# Antibody Fv variants against a putative lipoic acid-binding regulatory protein

The target was a putative lipoic acid-binding regulatory protein from Nannocystis.

Target sequence: MSGSTHRPDETRRAPAREAILAAHNFPGEYTIKAFGPADDEFRVAAVDLAHGVVGPARLVVSERRTRSGDRLCLTLTLHAEQVEEVEEVYARLYSLPAVLLIF

Starting Fv, numbered sequentially along each chain: VH: QVQLVQSGAEVKKPGASVKVSCKASGYNFTSYYMHWVRQAPGQGLEWIGYIDPYYGDTYYNQKFKNRVTMTRDTSTSTAYMELSRLRSEDTAVYYCARDSTPHVPGGLGFDIWGQGTTLTVSS VL: DIQMTQSPSSLSASVGDRVTITCKASQSIKENGISLLNWYQQKPGKAPKLLIYAADFLESGVPSRFSGSGSGTDFTLTISPVQAEDFATYYCQQGLSTPYTFGAGTKLELK

Backbone model:
């Protein structure tokens, strides 16, 4: 029996350190998709907190909106030096009251 | 540049086994779950299962659980699917497909697909 | 298992038409206000191509004439206006839980 540290029933939560390390090597890219309302308050807040962790030079941001204009998906690509940066970005994103879902 | 390249077409008799390969390039192979999906002639898409290529952990659709084995070789960035005790109903194109998100299986679909491997099972 | 029911199984259209394709899940596929429903396009002899994720977010590089809508259990894919390259088969898929089931497909044919 494998000693797997992640299971399907634990998906869509902030991943445990072991799950992040299982899927990624550091330094390296790590991509997070954050869903929320399509308004500037959410978008700016989410981008600002990610900049607070990795800095602007190590963050690439793109966005998509629903055609109805009510939902936003931010794609945050971190050029992370270590897993702790990814963990901190997740923690800060989950602290936003407006965030709906994070991948 | 990101691509999945699968092994060539296979012709098998009932009761045999087949092992299909899927070589990844242009991205970090161990960062994304790999799914396998099949499509019988004139039919829709059927999900077979996934493998976590970092740990080697798998989850199989219960329909195939006793006959499918998914493995990988991280040194060659290659995923494998083996299907045993073949029947004529297993005639299909078999696809590997990369999960769209690097640490969560399913969710947001599959963004990169292999070209497909045609399996014909006939007596 | 979550069953995905598509309708119609096929339809004919002309270039310039507006078409809609429906997909119904046997139970809600929504998590935290986001419906985990994906749409794919498949042309004969080719692998599926992801068009839309999470019900109505366009995948990068997909033309804006494709749109998705719906929530929970009932979803639609709309193509407007239909172009010559859009004649293909379209599949929905739920991403909430294993097995990650697909709909049976809808074939869009040139009238």
């Amino acid at each position: 029996m494998s000693g797997s540290t992640h299971r399907p029933d634990e998906t869509r939560r902030a991943p445990a350190r072991e799950a992040i390390l299982a899927a990624h090597n550091f330094p390296g890219e790590y991509t997070i998709k954050a869903f929320g309302p399509a308004d500037d308050e959410f978008r700016v807040a989410a981008v600002d907190l990610a900049h607070g962790v990795v800095g602007p030079a190590r963050l690439v941001v793109s966005e998509r909106r629903t055609r109805s204009g009510d939902r936003l998906c931010l794609t945050l690509t971190l050029h992370a030096e270590q897993v702790e940066e990814v963990e901190e970005v997740y923690a800060r994103l989950y602290s936003l009251p407006a965030v709906l879902l994070i991948f | 540049q990101v691509q999945l390249v699968q092994s060539g077409a296979e012709v098998k008799k009932p009761g045999a086994s087949v092992k299909v390969s899927c070589k990844a390039s242009g991205y970090n192979f161990t960062s994304y779950y790999m799914h396998w999906v099949r499509q019988a002639p004139g039919q829709g898409l059927e999900w077979i299962g996934y493998i976590d290529p970092y740990y080697g952990d798998t989850y199989y659709n219960q329909k195939f659980k006793n006959r499918v084995t998914m493995t990988r070789d991280t040194s060659t960035s290659t995923a494998y699917m083996e299907l045993s005790r073949l029947r004529s109903e297993d005639t299909a194109v078999y696809y590997c497909a990369r999960d769209s998100t690097p640490h969560v299986p399913g969710g947001l679909g599959f963004d990169i697909w292999g070209q497909g491997t045609t399996l014909t099972v006939s007596s | 298992d979550i069953q995905m029911t598509q309708s119609p199984s096929s339809l004919s259209a002309s270039v310039g038409d507006r078409v809609t394709i429906t997909c119904k899940a046997s139970q809600s596929i929504k998590e935290n206000g986001i419906s985990l429903l994906n749409w794919y396009q498949q042309k004969p002899g080719k692998a599926p191509k992801l068009l839309i994720y999470a019900a109505d977010f366009l995948e990068s590089g997909v033309p804006s004439r494709f749109s998705g809508s719906g929530s929970g259990t009932d979803f639609t894919l709309t193509i407007s206006p239909v172009q010559a390259e859009d004649f293909a088969t379209y599949y929905c898929q739920q991403g909430l839980s294993t097995p990650y089931t697909f709909g049976a497909g809808t074939k869009l044919e040139l009238k």

All structures and outcomes were computed predictions, with nothing measured in the laboratory.

## Light-chain loops and CDR-H3

Light L96F, in CDR-L3, was predicted to be neutral. The leucine had no stable contact with the target, and the larger phenylalanine only grazed target R12. The starting design remained the current lead.

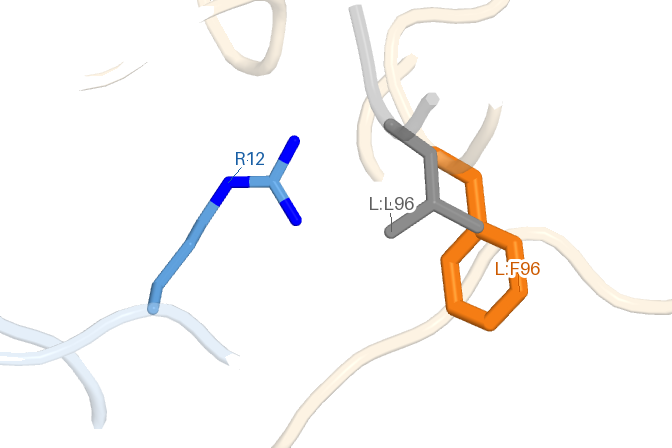
Light L96F beside target R12, with the old side chain in gray, the new one in orange and target residues in blue. Each close-up shows one of several predicted models, with close polar atoms joined by dashes; some don't hold up in repeat predictions, and the text doesn't count them.

Light L36F, in CDR-L1, was expected to reduce affinity and was dropped. The leucine lay just within reach of target R12, L101 and F103. The variant could not be placed reliably on the target, so crowding by the ring was only a possible explanation.

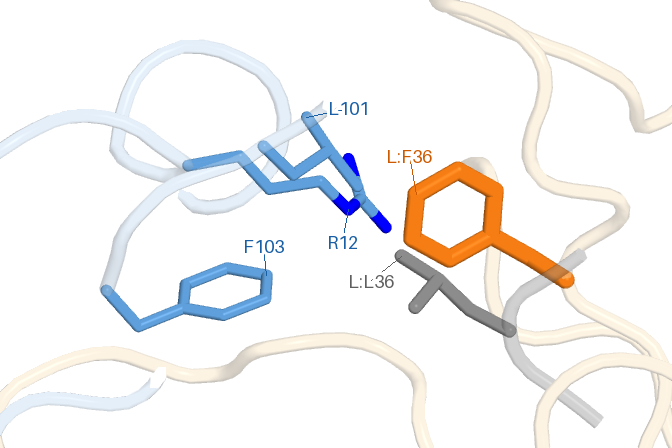
Light L36F with target R12, L101 and F103.

With heavy L108N and light G33I together, predicted binding was greatly reduced, and neither was kept. Heavy L108, in CDR-H3, had rested against target K33, F35 and F103, while light G33 skimmed target R71. No dependable binding geometry emerged. A polar amide would plausibly suit the two target phenylalanines less well than leucine, but the changes were not separated.

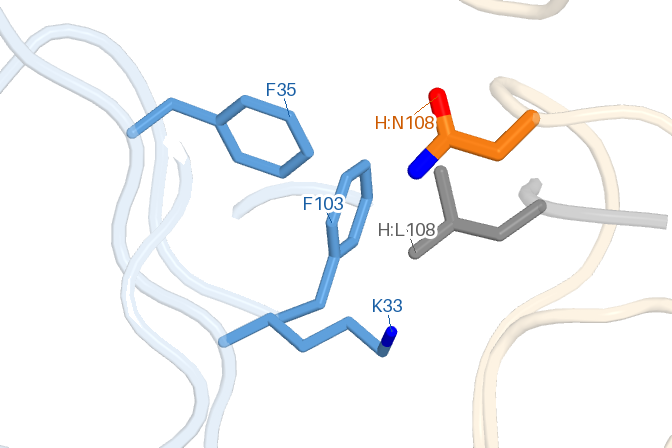
Heavy L108N with target K33, F35 and F103.

The pairing of heavy T30M and H103Y was predicted to be deleterious and was discarded. Heavy T30, in CDR-H1, had lightly touched target A22 and A23. Heavy H103, in CDR-H3, had packed against target P15 and Y30 and hydrogen-bonded to target Y30 and Y90. The modelled complex was too uncertain to show what either replacement did.

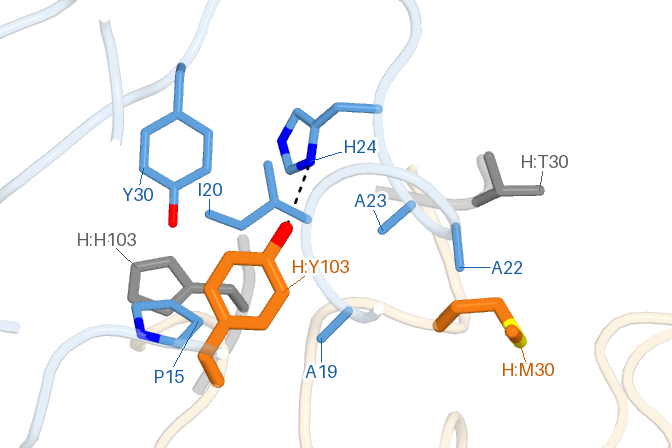
Heavy H103Y and T30M with target P15, A22, A23, H24 and Y30.

Heavy P102A left predicted binding essentially unchanged and was not adopted. This CDR-H3 proline made only glancing contact with target H24 and T31, and alanine made none that persisted, suggesting that the ring contributed little.

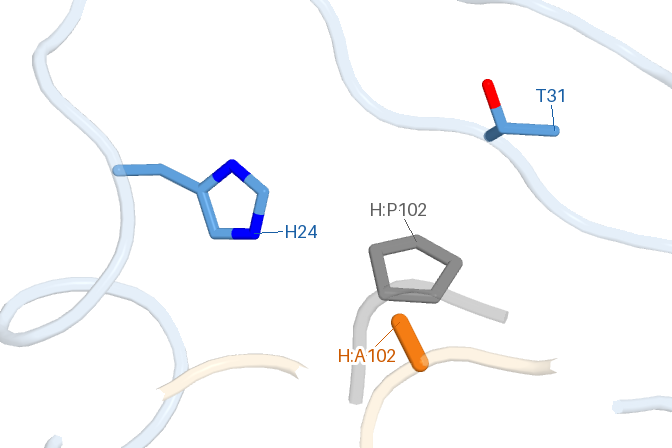
Heavy P102A with target H24 and T31.

Combining heavy P102R with light D56E was predicted to be beneficial, and this variant became the current lead. The arginine only brushed target H24. In CDR-L2, the glutamate kept the aspartate's contact with target T66 but lay near the like-charged target D70. Elsewhere, heavy V104 gained packing against target R12. These contacts did not clearly explain the gain.

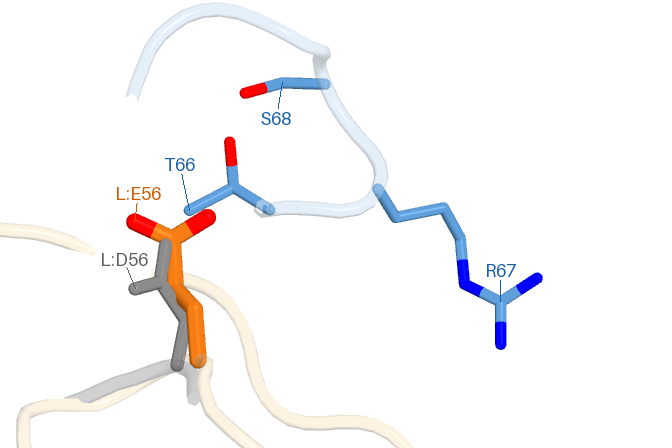
Light D56E with target T66, R67 and S68.

## Around target R12 and the neighbouring helix

Heavy P105W, in CDR-H3, was predicted to be neutral and was not retained. The proline lay against target P8, whereas tryptophan spread across target H6, R7, P8 and R12. Covering more of this N-terminal stretch brought no evident advantage, perhaps because it is largely polar and may be flexible.

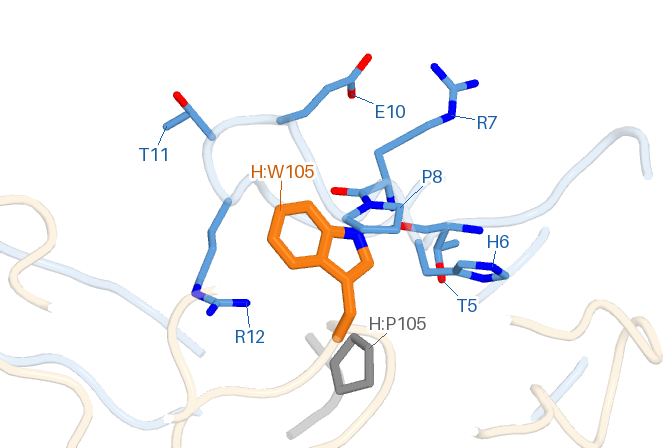
Heavy P105W with target H6, R7, P8 and R12.

A variant carrying heavy T30L and S31A with light G33K and S97R was expected to enhance affinity, and it became the current lead. Heavy L30 packed against target A22 and A23, small nonpolar helix residues that threonine had scarcely reached. Heavy A31 gave up the serine's hydrogen bond to the target A23 backbone. Light K33 replaced the glycine's backbone hydrogen bond to target R71 with packing against target R71 and L100, while light position 97 had no lasting contact before or after.

Heavy R102 and H103 also gained contact with target Y30 and A19, respectively, as heavy V104 lost its packing against target R12 and F103. The added packing may have outweighed the losses, although no single change could be credited.

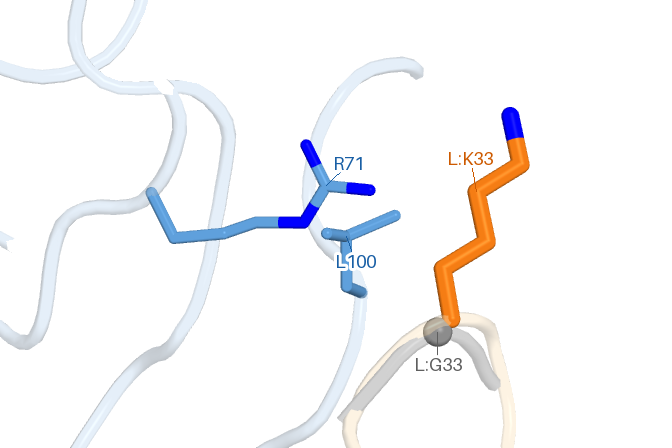
Light G33K with target R71 and L100.

Light E31L reduced predicted binding and was set aside. The CDR-L1 glutamate had formed a salt bridge with target R12 and packed against target L101. Leucine touched both but could not pair with the arginine's charge, which probably accounted for the decline. The hydrogen bond from heavy H103 to target H24 also disappeared, although heavy V104 regained contact with target F103.

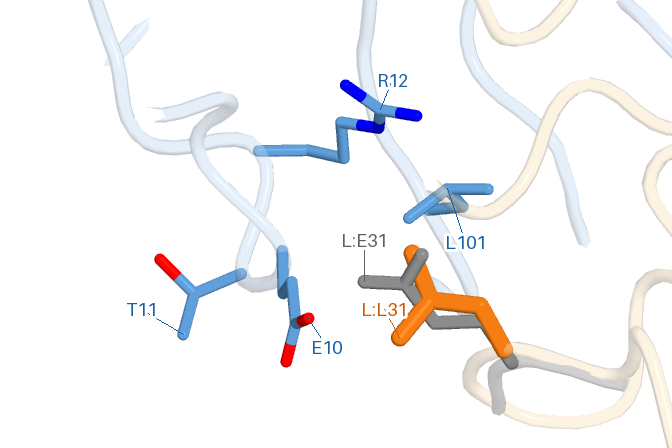
Light E31L with target E10, T11, R12 and L101.

Heavy V104T was predicted to be beneficial and joined the current lead. Valine had made marginal contact with target P8 and R13, whereas the similarly sized threonine hydrogen-bonded to target R12. A hydroxyl appeared to suit this arginine-rich loop better than a methyl group. Heavy D57 also gained a hydrogen bond to target S2, heavy R102 gained one to the target T31 backbone, and light E31 packed against target R12.

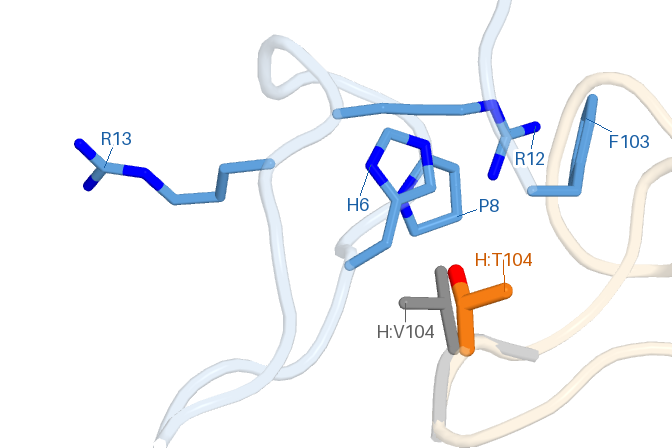
Heavy V104T with target P8, R12, R13 and F103.

## CDR-H3 and its surroundings on the target's strands and helix

Heavy L108P was expected to reduce affinity sharply and was rejected. Leucine had spanned target F35 and F103, but proline reached only the latter, and the bond from heavy D57 to target S2 was lost. Poorer coverage of the aromatic patch was a likely cause, possibly compounded by proline's constraint on the loop backbone.

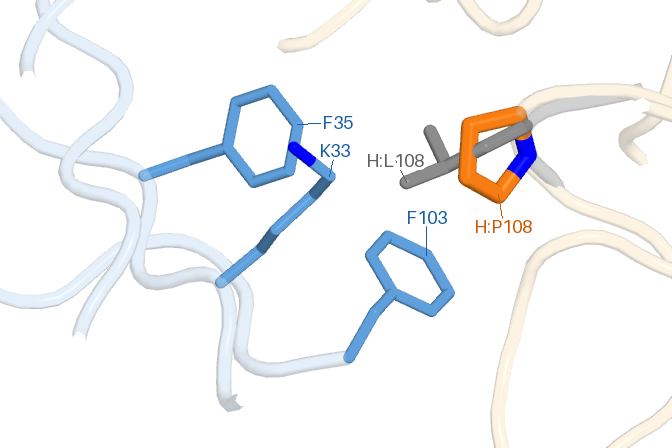
Heavy L108P with target K33, F35 and F103.

Heavy A31S and T104V with light E56D and R97S, all returns to starting residues, were predicted to be strongly deleterious. Heavy S31 stayed at the fringe of target A23 and H24, and heavy V104 traded the hydrogen bond to target R12 for packing against target R12 and F103. Light D56 gained a salt bridge with target R71, while light S97 lacked the contact that arginine had by then made with target P8.

Heavy R102 also lost its packing with target Y30 and its bond to the target T31 backbone, and heavy D57 lost its bond to target S2. The new salt bridge evidently did not compensate, and the current lead stood.

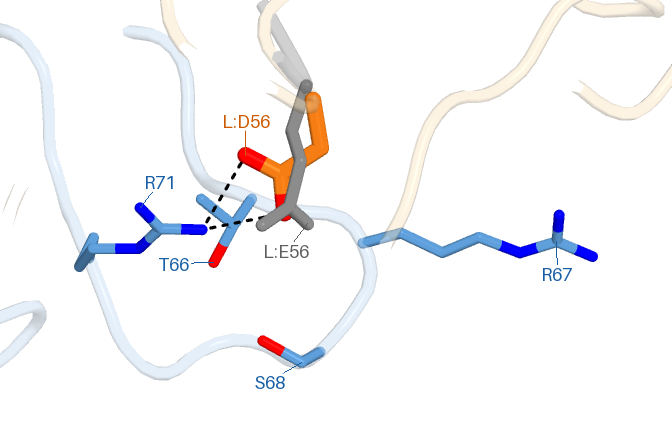
Light E56D with target T66, R67, S68 and R71.

When heavy D57Y, R102H and G107W were combined with light R97W, predicted binding fell steeply, and none was carried forward. Heavy Y57 lost the bond to target S2. Heavy H102 only grazed target H24, Y30 and T31, where arginine had packed and made a backbone hydrogen bond.

Both tryptophans added contact. Heavy W107, replacing a glycine that hardly met the target, lay against target R7, L101 and F103 and bonded to target D9, while light position 97 shifted from target P8 to T5 and H6. However, target R12 lost its bonds to heavy T104 and light E31. The added bulk may have displaced more useful polar interactions.

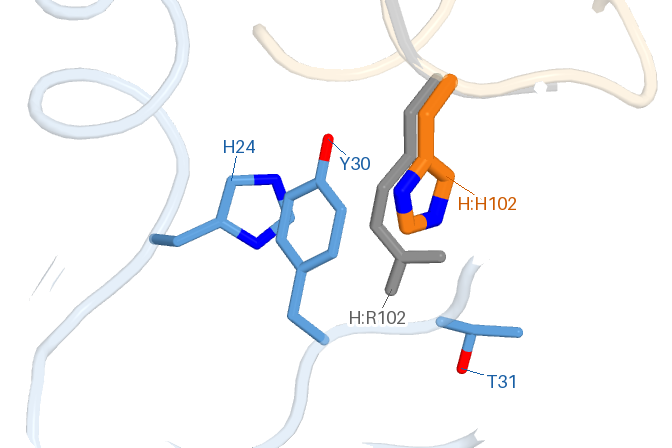
Heavy R102H with target H24, Y30 and T31.

Heavy H103W with light E31K was expected to reduce affinity and was not kept. Tryptophan extended the histidine's packing from target P15 and A19 to I20, A23 and H24, and hydrogen-bonded to target Y30 instead of H24. Lysine bonded to the target E10 backbone but forfeited the salt bridge with target R12, echoing light E31L. Other heavy-chain contacts also shifted, so the charge reversal was a plausible but unproven cause.

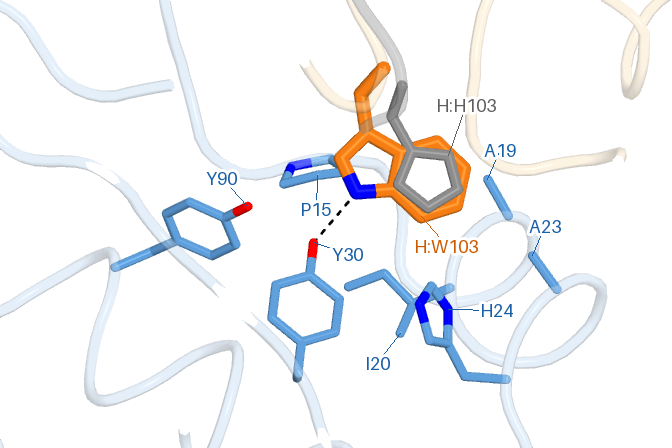
Heavy H103W with target P15, A19, I20, A23, H24 and Y30.

Heavy L108A greatly reduced predicted binding, leaving the current lead in place. Like proline, alanine kept contact with target F103 but lost target F35. Several other contacts went too, including the bond from heavy T104 to target R12. Both replacements suggested that this position needed a hydrophobic side chain long enough to reach both rings.

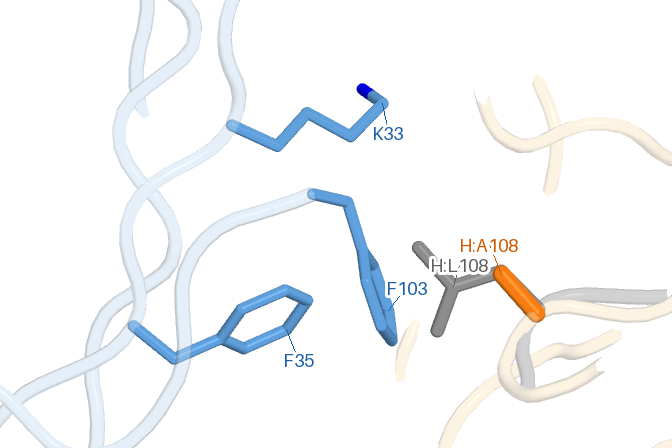
Heavy L108A with target K33, F35 and F103.

Heavy H103F was predicted to be neutral, and histidine was retained. Phenylalanine kept the contacts with target P15 and A19 and added packing against target I20, A23, H24 and Y30, but could not hydrogen-bond to target H24. The broader nonpolar contact may have offset the loss of this bond and of that between heavy D57 and target S2.

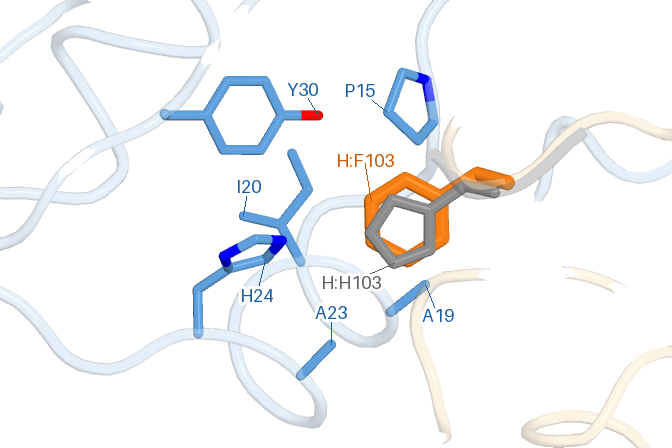
Heavy H103F with target P15, A19, I20, A23, H24 and Y30.

## CDR-L1 and CDR-H1 against the target backbone

Light N32F was predicted to be strongly deleterious and was discarded. Asparagine had hydrogen-bonded to the target L100 backbone while nestling against target L100 and L101. Phenylalanine kept only the contact with target L101. Light K33 also lost its packing with target L100, and the heavy-chain bonds to target S2 and T31 disappeared. Despite the neighbouring leucines, this site appeared to need a compact polar partner for the backbone.

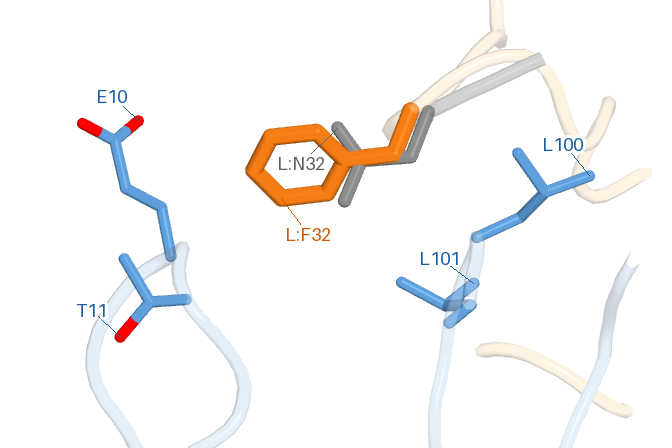
Light N32F with target E10, T11, L100 and L101.

Heavy N28S improved predicted binding and entered the current lead. Serine preserved the asparagine's hydrogen bond to the target A23 backbone, but gave up packing against that residue and a hydrogen bond to target H24. The contacts did not explain why the smaller side chain was preferred.

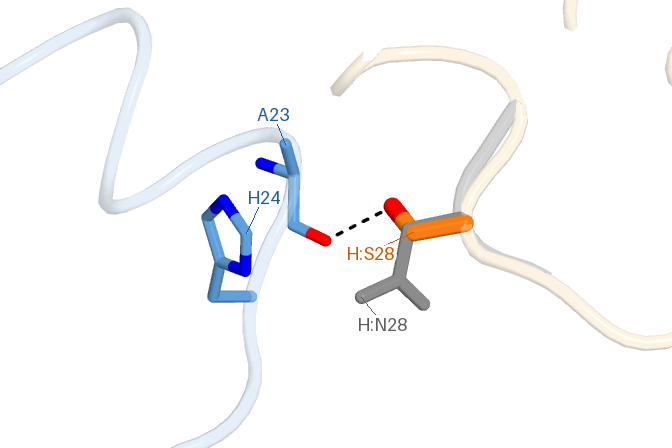
Heavy N28S with target A23 and H24.

## The resulting interface

The best design carried heavy N28S, T30L, S31A, P102R and V104T with light G33K, D56E and S97R. Its predicted binding was far better than that of the starting Fv, and its interface was modelled with confidence.

Final sequence: VH: QVQLVQSGAEVKKPGASVKVSCKASGYSFLAYYMHWVRQAPGQGLEWIGYIDPYYGDTYYNQKFKNRVTMTRDTSTSTAYMELSRLRSEDTAVYYCARDSTRHTPGGLGFDIWGQGTTLTVSS VL: DIQMTQSPSSLSASVGDRVTITCKASQSIKENKISLLNWYQQKPGKAPKLLIYAAEFLESGVPSRFSGSGSGTDFTLTISPVQAEDFATYYCQQGLRTPYTFGAGTKLELK

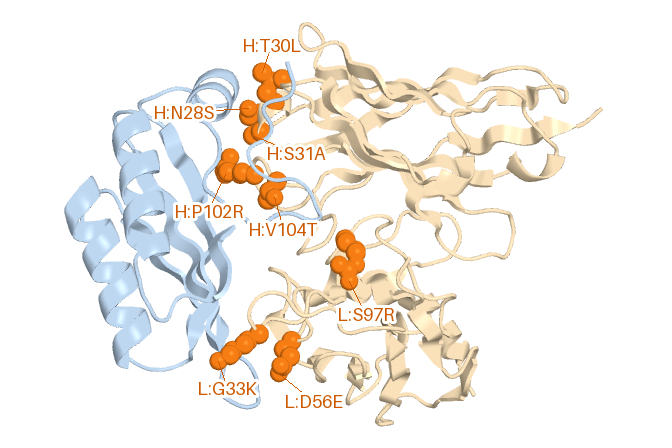
The whole final complex, with the target in pale blue, the binder in pale orange and side chains that differ from the start as orange spheres.

The predictions favored hydrophobic coverage of the target's strands. Leucine at heavy 108 spanned target F35 and F103, while light I34, Y53, A54 and F57, which were never varied, also surrounded target F35. Around this patch, the preferred partners were polar: glutamate at light 31 and threonine at heavy 104 for target R12, asparagine at light 32 for the target L100 backbone, and serine at heavy 28 for the target A23 backbone. Heavy 103 accepted histidine or phenylalanine against the helix. Leucine at heavy 30, arginine at heavy 102 and lysine at light 33 added packing, although each arrived alongside other changes.

The predictions argued against shortening heavy L108, removing the negative charge at light 31, or placing phenylalanine at light 32 or 36. Adding aromatic bulk never improved predicted binding, even where it enlarged the contact surface.